# A nanobody against a bacterial MmcQ/YjbR family DNA-binding protein

Target sequence: MVPRTPKAHPQREAFLAFALTLPEAWEDFPWGESVAKVKKKVFVFFGVELSGALKLCVKLPASGREALELDEAEPAGYGLGKSGWVVIEYGPKEKADPDQVRDWILESYCAVAPKALAAQVE

Starting nanobody (VHH): QVQLAESGGGLVQPGGSLRLSCSASGGFGGFFAVGWYRQAPGKQRELVASIALPFDGRTNYADSVKGRFTISRDNVEKRVYLEMNNLKPEDTAVYYCNAGTPSVEYWGQGTQVTVSS

Predicted structure:
């Protein structure tokens, strides 16, 4: 009998669903990790996170410096931070500001999507 | 352009061990993840193990290999390893290194692993 893993963060499904409402957004599972893509480009790296924490990696060319002043944010490692990618983490009992996370997801989408698609949501 | 190269495949008896290695030209900087897939004849390619680099190197394993396989990374040598222990005939497949940036996925050429008496 395999015990069930801990529940995912309560807000994860809503943020994933928001990402997938964006024009031509789709979910892929490369390496067993959930990502949101537009065309072939990742704009949110969610991962398959069942620990109860909410982790996401987003590209923030506009708000990244401001976001990095927050305790929940750090530059993405392994060279991604130099390209504007930020990792944001909330513990299992931490509540994310939904408007703030939505704004970050939208900024990331617009940073990687073709201009015609980005224009539909800007 | 990144090139991935696998090594370490071969023929081994059931219960044996192998270590696969994957190298990337220029290392794995800028990647979201690195992992191993395998494809047996007549079957779909499946994930074996992966490391999610932005998330402190979180690992994922297929259920069929948990407890037997270990993925690891060595930044000094710029390699990712798959340690395969207690190998079974059903592990016979071509094993592919796979790595992805935000924009591009890269695949190695594959290395054959055959588990047979």
């Amino acid at each position: 009998m395999v015990p069930r893993t801990p529940k995912a963060h309560p807000q994860r499904e809503a943020f994933l669903a928001f990402a997938l409402t964006l024009p031509e957004a789709w979910e892929d599972f490369p390496w067993g990790e959930s990502v949101a893509k537009v065309k072939k480009k990742v704009f949110v790296f969610f991962g398959v996170e069942l620990s109860g924490a909410l982790k996401l990696c987003v590209k923030l060319p506009a708000s990244g410096r401001e976001a990095l002043e927050l305790d929940e944010a750090e530059p993405a490692g392994y060279g991604l931070g130099k390209s504007g990618w930020v990792v944001i983490e909330y513990g299992p009992k931490e509540k994310a500001d939904p408007d703030q996370v939505r704004d970050w997801i939208l900024e990331s989408y617009c940073a990687v999507a073709p201009k015609a698609l980005a224009a539909q949501v800007e | 352009q990144v090139q991935l190269a696998e090594s370490g495949g071969g023929l081994v008896q059931p219960g044996g061990s192998l270590r696969l290695s994957c190298s990337a030209s220029g290392g794995f900087g800028g990647f979201f993840a690195v992992g191993w897939y395998r494809q047996a004849p007549g079957k779909q390619r499946e994930l074996v193990a992966s490391i999610a680099l932005p998330f402190d190197g979180r690992t994922n394993y297929a259920d069929s290999v948990k407890g037997r396989f270990t993925i690891s990374r060595d930044n000094v040598e710029k390699r990712v390893y798959l340690e395969m222990n207690n190998l079974k005939p059903e592990d016979t497949a071509v094993y592919y290194c796979n790595a992805g940036t935000p924009s591009v996925e890269y695949w190695g050429q594959g290395t054959q692993v055959t588990v047979s008496s």

The site on this MmcQ/YjbR protein is a hydrophobic strand surface, including target V42, F45 and C57, bordered by loops bearing target W31 and Y78. Nanobody framework and CDR residues surround target W31, while CDR2 covers the strands and forms salt bridges with target E33, E49 and K55.

Numbering is sequential along each chain, and residues belong to the nanobody unless marked as the target's. Every structure here is modeled, and every verdict on binding is a prediction drawn from scoring that model, with nothing measured. Each step edits the current lead, initially the starting design.

## 1. A33Y/P102A/E105D

A33 and E105 rest against target W31. P102 contacts target L80 and W85 and shares a backbone hydrogen bond with target V42.

The calculation strongly disfavors the variant. No reliable pose emerges, so contacts cannot explain the result, although a bulky tyrosine might crowd target W31.

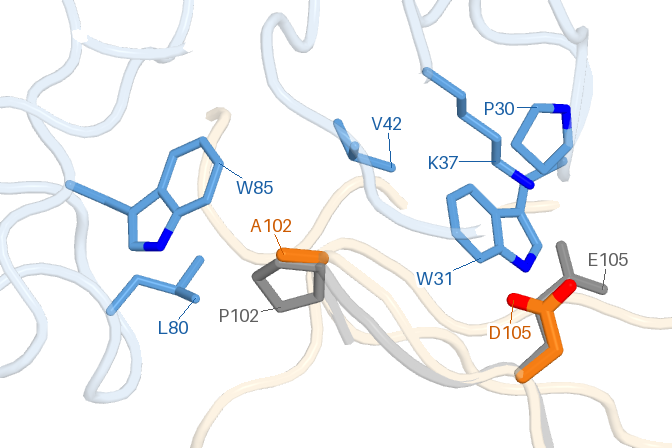
P102A/E105D laid onto the earlier pose near target W31, V42 and W85, with old side chains gray, new ones orange and target residues blue. Throughout, dashed lines are the polar contacts of just the one model drawn; the discussion ignores those that don't recur across predictions.

## 2. F32W/V104D

F32 lies among target W31, V42, F45, L80 and W85, while V104 has no stable partner.

These edits are expected to reduce affinity. W32 keeps those neighbors except target W31, and D104 remains unpaired. Y37 loses its hydrogen bond to the target W31 backbone, and F55 leaves target V87. In this placement, the larger ring may disturb the surrounding fit.

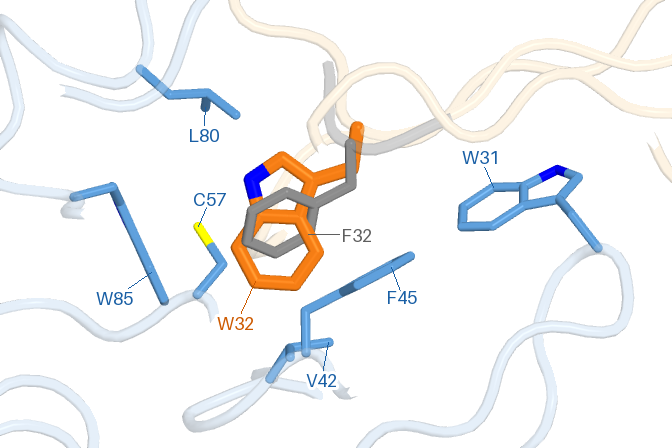
F32W with target W31, V42, F45, L80 and W85.

## 3. G29S/F32W

G29 grazes target Y78, and F32 sits in the hydrophobic patch around target F45.

The pair is inferior by the score. S29 brushes target Y78 and G79, and W32 exchanges target W31 for target C57. P54 loses target F45 and F55 loses target V87, suggesting that tryptophan in this patch competes with CDR2 for room.

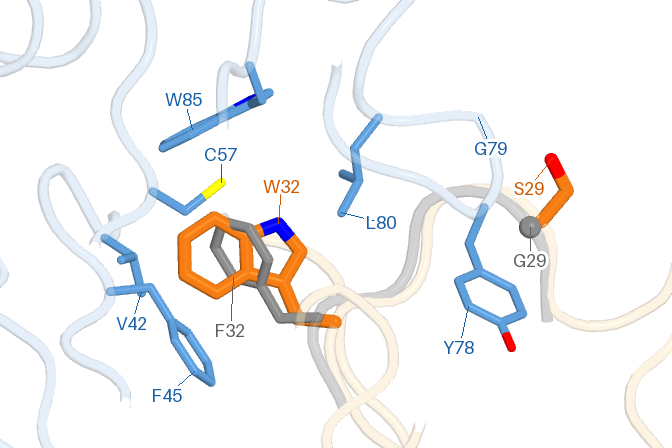
G29S/F32W with target F45, C57, Y78 and G79.

## 4. F32M/N98W/P102W

F32 and P102 both contact target L80 and W85, and N98 hydrogen-bonds to target W31.

Affinity is expected to fall sharply. The model cannot place the variant reliably, leaving the cause open, though the added tryptophans may be too large for the space available.

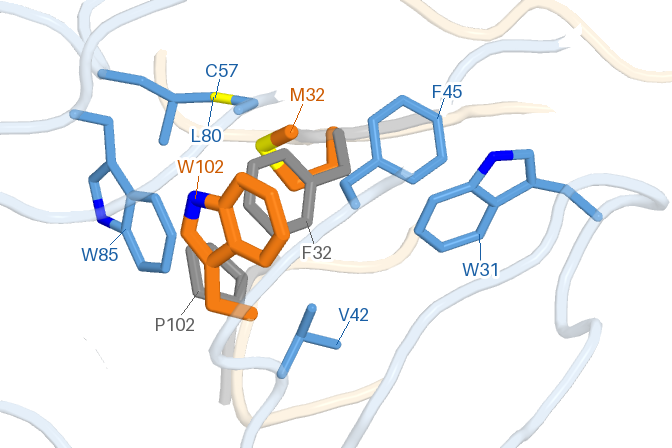
F32M/P102W with target V42, F45, L80 and W85.

## 5. P54V/N98S

P54 lies against target F45 and L80, and N98 has its hydrogen bond to target W31.

The calculation favors this pair, which becomes the current lead. V54 retains proline's partners and adds target C57. S98 hydrogen-bonds to target W31 through both backbone and side chain, and E105 gains a salt bridge with target K37. Valine plausibly fills the hydrophobic surface better, while serine offers polarity with less bulk. Either or both could be responsible.

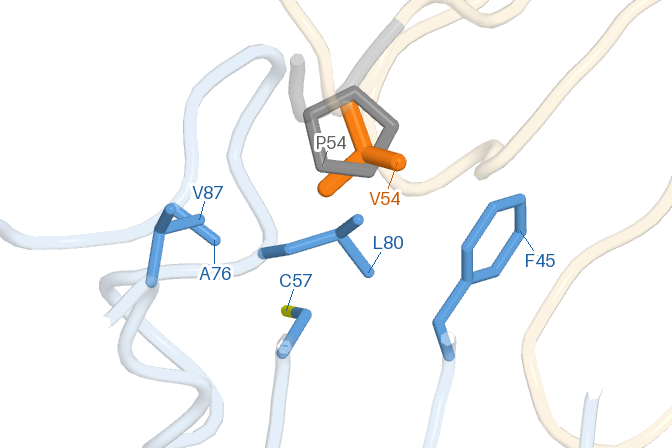
P54V with target F45, C57 and L80.

## 6. F32W/L53N

F32 now contacts target V42, F45, L80 and W85, and L53 leans on target Y78.

The variant is superior by the score, and both edits are carried forward. N53 stays against target Y78, but W32 takes a new position among target P30, W31, E33, V35 and F45. P102 reaches target F45, S98 settles against target W31, and N60 bonds to that residue's backbone.

Unlike in steps 2 and 3, the indole lies along the target W31 loop. Its value seems to depend on its neighbors, with N53, V54 or S98 perhaps permitting this fit.

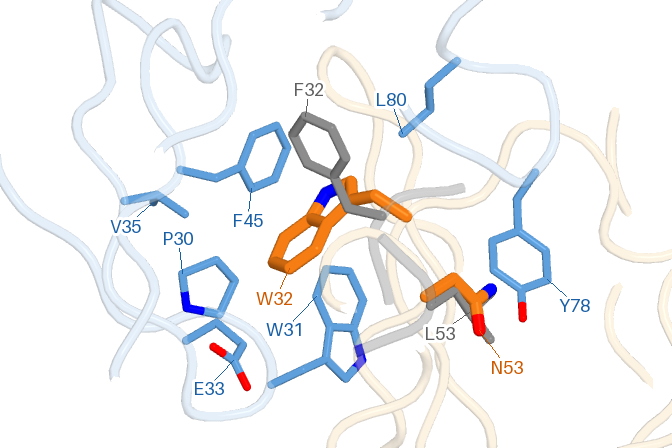
F32W/L53N with target P30, W31, E33, V35, F45 and Y78.

## 7. F31I

F31 makes only glancing contact with target Y78.

This single edit is expected to enhance affinity and joins the current lead. I31 is just as peripheral, so the contacts do not explain the gain.

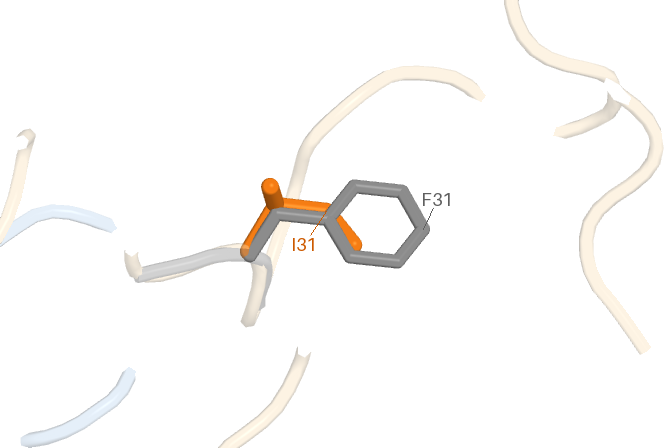
F31I, with no target residue close enough to be drawn.

## 8. G29V/V34A/R58V

G29 and V34 skim target Y78 and W31, respectively. R58 forms salt bridges with target E33 and E49 and hydrogen-bonds to the target V48 backbone.

The calculation disfavors the combination. V29 and A34 remain marginal, and V58 only grazes target E33. F55 gains strand contacts, while W32 loses target V35. Removing a positive charge between acidic residues is a likely cost, although it is not tested alone.

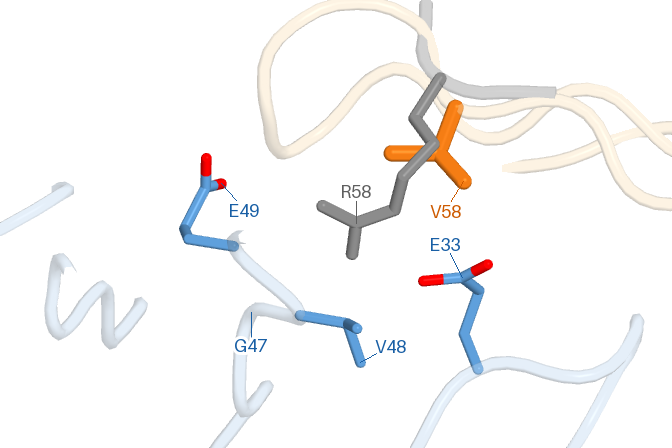
R58V with target E33, V48 and E49.

## 9. G29S/S103E/V104D

G29 lightly touches target Y78, S103 rests on target K41, and V104 has no lasting contact.

Superior by the score, this variant becomes the current lead. D104 lies against target K40 and forms a salt bridge with it. E103 only brushes target K40 and K41, S29 stays peripheral, and F28 gains contact with target Y78.

Acidic side chains plausibly complement these lysines. However, V104D found no partner in step 2 and G29S was part of the disfavored pair in step 3, so any benefit may depend on context.

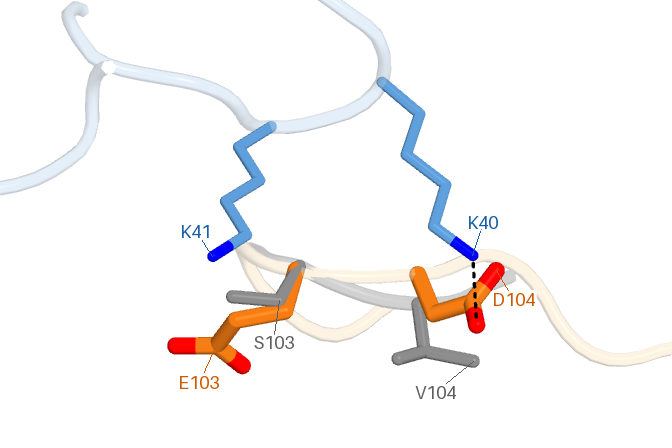
S103E/V104D with target K40 and K41.

## 10. G30T/R58W

G30 shares a backbone hydrogen bond with target Y78, and R58 engages target E33, V48 and E49.

The edits are expected to reduce affinity greatly. T30 loses the backbone bond, W58 makes no salt bridges, and F28 and N75 lose their contacts with target Y78. Both the loop and the acidic patch appear less well held.

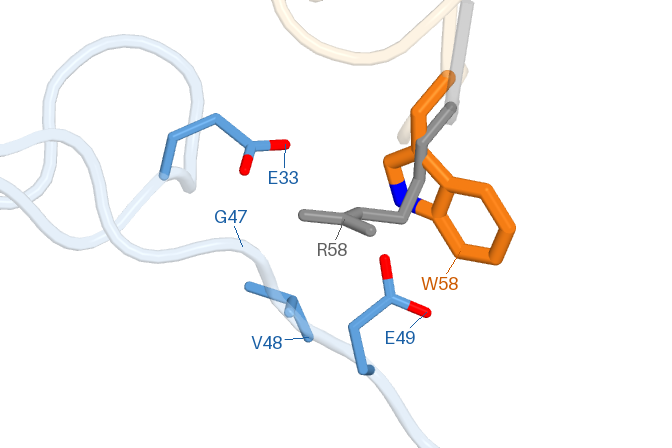
R58W with target E33, V48 and E49.

## 11. F55S/S98I

F55 covers target F45, F46, G47 and K55. S98 touches and hydrogen-bonds to target W31.

By the score, the result is far inferior. S55 trades its packing for a hydrogen bond to target E33, I98 has no stable contact, and Y37 parts from target W31. Serine probably leaves the strands uncovered, while isoleucine has no hydroxyl to offer target W31.

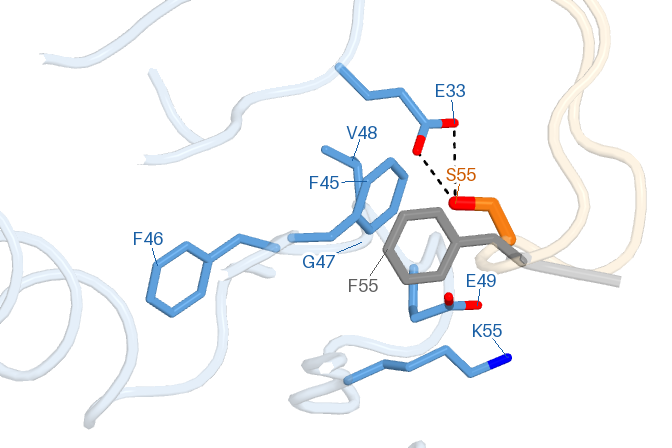
F55S with target E33, F45, F46, G47 and K55.

## 12. N53P/E103D

N53 sits against target Y78, and E103 is at the fringe of target K40 and K41.

This pair is strongly disfavored by the calculation. Both new residues keep those contacts, and S98 now bonds to target W31 through its backbone instead of its side chain. Such small shifts hardly explain the loss, though proline may strain CDR2.

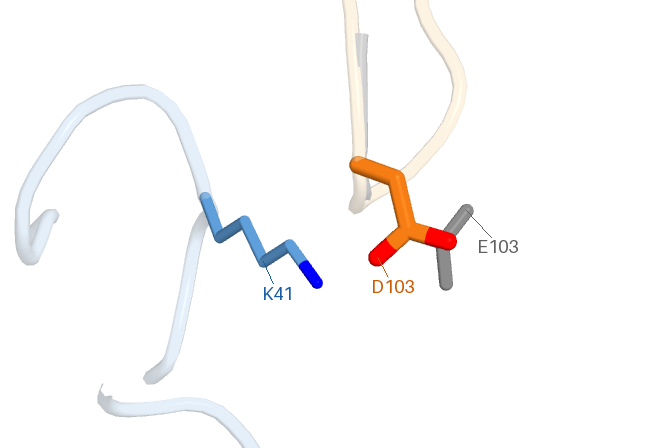
E103D with target K41.

## 13. G30D

G30 pairs with target Y78, backbone to backbone.

The edit is expected to reduce affinity. D30 preserves the hydrogen bond, but F28 loses target Y78. A side chain here may hinder a loop shape that glycine allows.

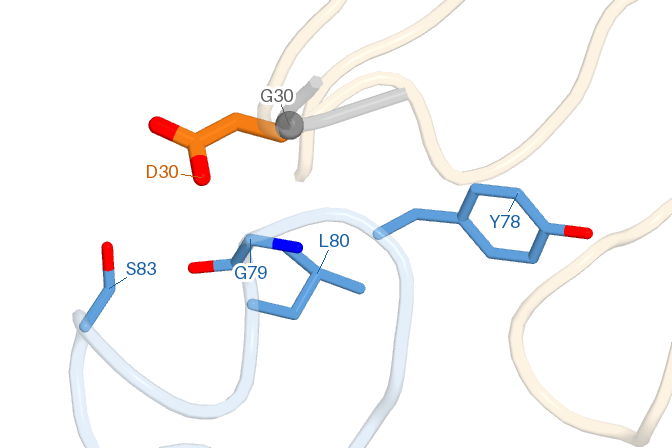
G30D with target Y78, G79, L80 and S83.

## 14. W32F/N53L/E103S

W32 lines the target W31 loop, N53 meets target Y78, and E103 skirts target K40 and K41.

Restoring the starting residues is far inferior by the score. F32 returns to target V42, F45, L80 and W85, and N60 loses its bond to the target W31 backbone. L53 and S103 keep their predecessors' contacts, which suggests, without isolating it, that W32 matters in this background.

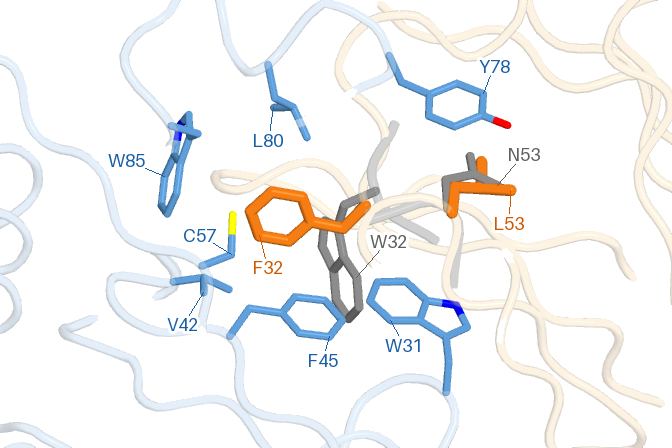
W32F/N53L with target W31, F45, Y78 and W85.

## 15. F55L/R58Y

F55 lies across target F45, F46, G47 and K55, while R58 bridges target E33 and E49.

A large drop in affinity is predicted. L55 reaches target L56, C57 and V87, and Y58 contacts target V48 and L50, but the arginine's salt bridges are gone. New hydrophobic contacts apparently cannot replace the charge pairing, the F55 ring, or both.

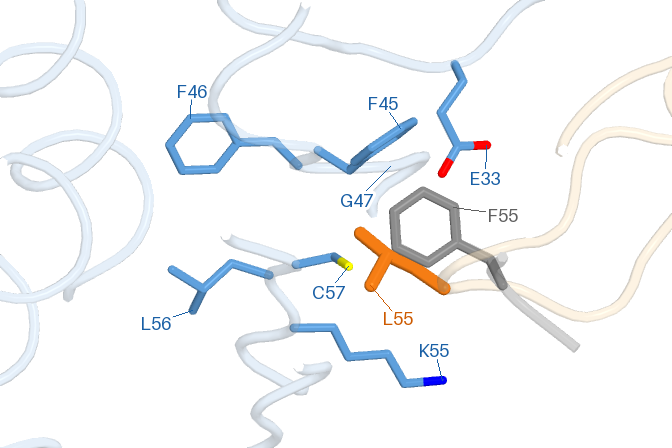
F55L with target F45, F46, K55, L56 and C57.

## 16. V34P

V34 has only faint contact with target W31.

The calculation heavily disfavors this edit. P34 has no stable partner, F28 and N75 lose target Y78, and D104 loses its packing against target K40. These distant effects suggest a structural cause, since proline lacks the backbone NH used in strand pairing.

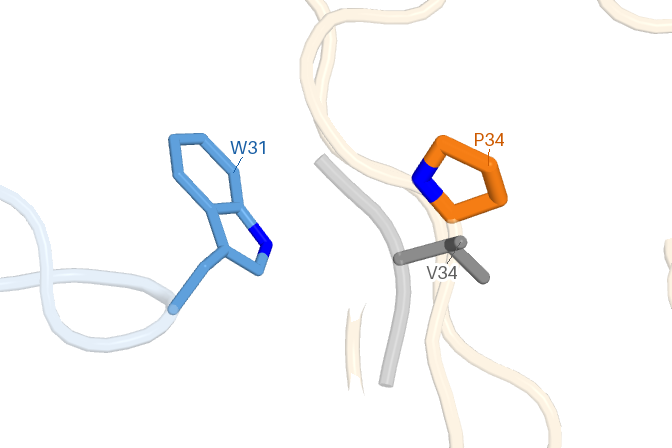
V34P with target W31.

## 17. G30M/S50L/R58L

G30 bonds to the target Y78 backbone, S50 to the target W31 backbone, and R58 to target E33, V48 and E49.

The variant is expected to bind far more weakly. Without a dependable pose the cause is uncertain, although all three edits put hydrophobic side chains at sites of polar contact.

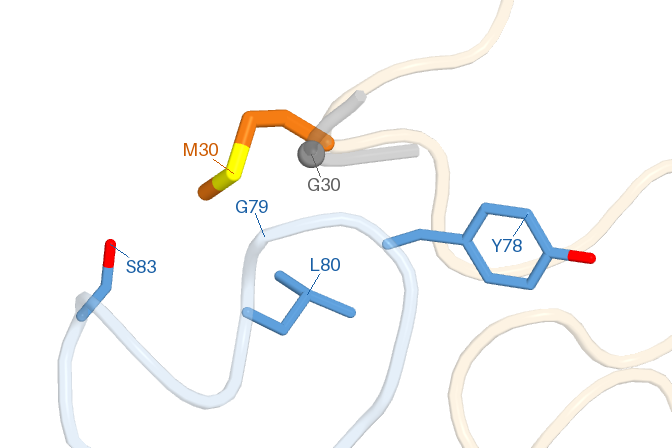
G30M with target Y78, G79, L80 and S83.

## What the predictions favor

The best design is the lead from step 9, carrying G29S/F31I/F32W/L53N/P54V/N98S/S103E/V104D. It is far superior to the start by the score, and its interface is modeled with confidence.

Final sequence: QVQLAESGGGLVQPGGSLRLSCSASGGFSGIWAVGWYRQAPGKQRELVASIANVFDGRTNYADSVKGRFTISRDNVEKRVYLEMNNLKPEDTAVYYCSAGTPEDEYWGQGTQVTVSS

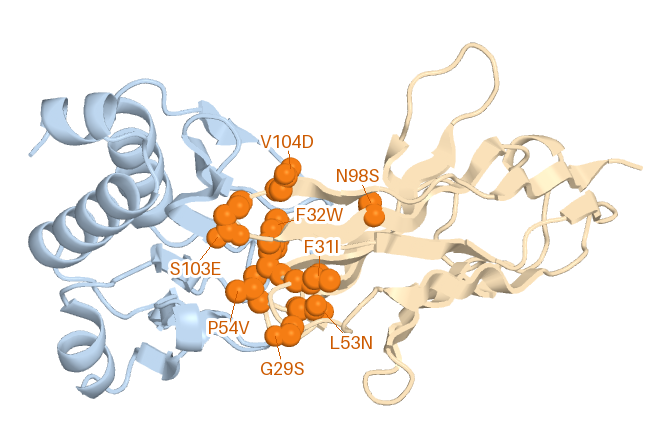
The final complex, with the target pale blue, the nanobody pale orange and side chains that differ from the start as orange spheres.

The predictions favor enclosing target W31 with small residues at A33, S50 and S98, supported by hydrogen bonds from Y37 and N60. Tryptophan suits position 32 when it lies along that loop, as it does alongside N53, V54 and S98. The target's strand surface is best covered by hydrophobic V54, aromatic F55 and P102, while target Y78 is met by F28, N53 and the G30 backbone. Isoleucine is preferred to phenylalanine at position 31, for reasons the contacts do not reveal.

At the rim, the calculation favors complementary charges: R58 with target E33 and E49, D56 with target K55, D104 with target K40, and E105 with target K37.

It disfavors proline at position 34 and every tested replacement of G30. Variants that replace F55, R58 or P102, put proline at 53, or add bulk at 33, 50 or 98 also fare poorly, although those edits appear only in combinations and their individual costs remain uncertain.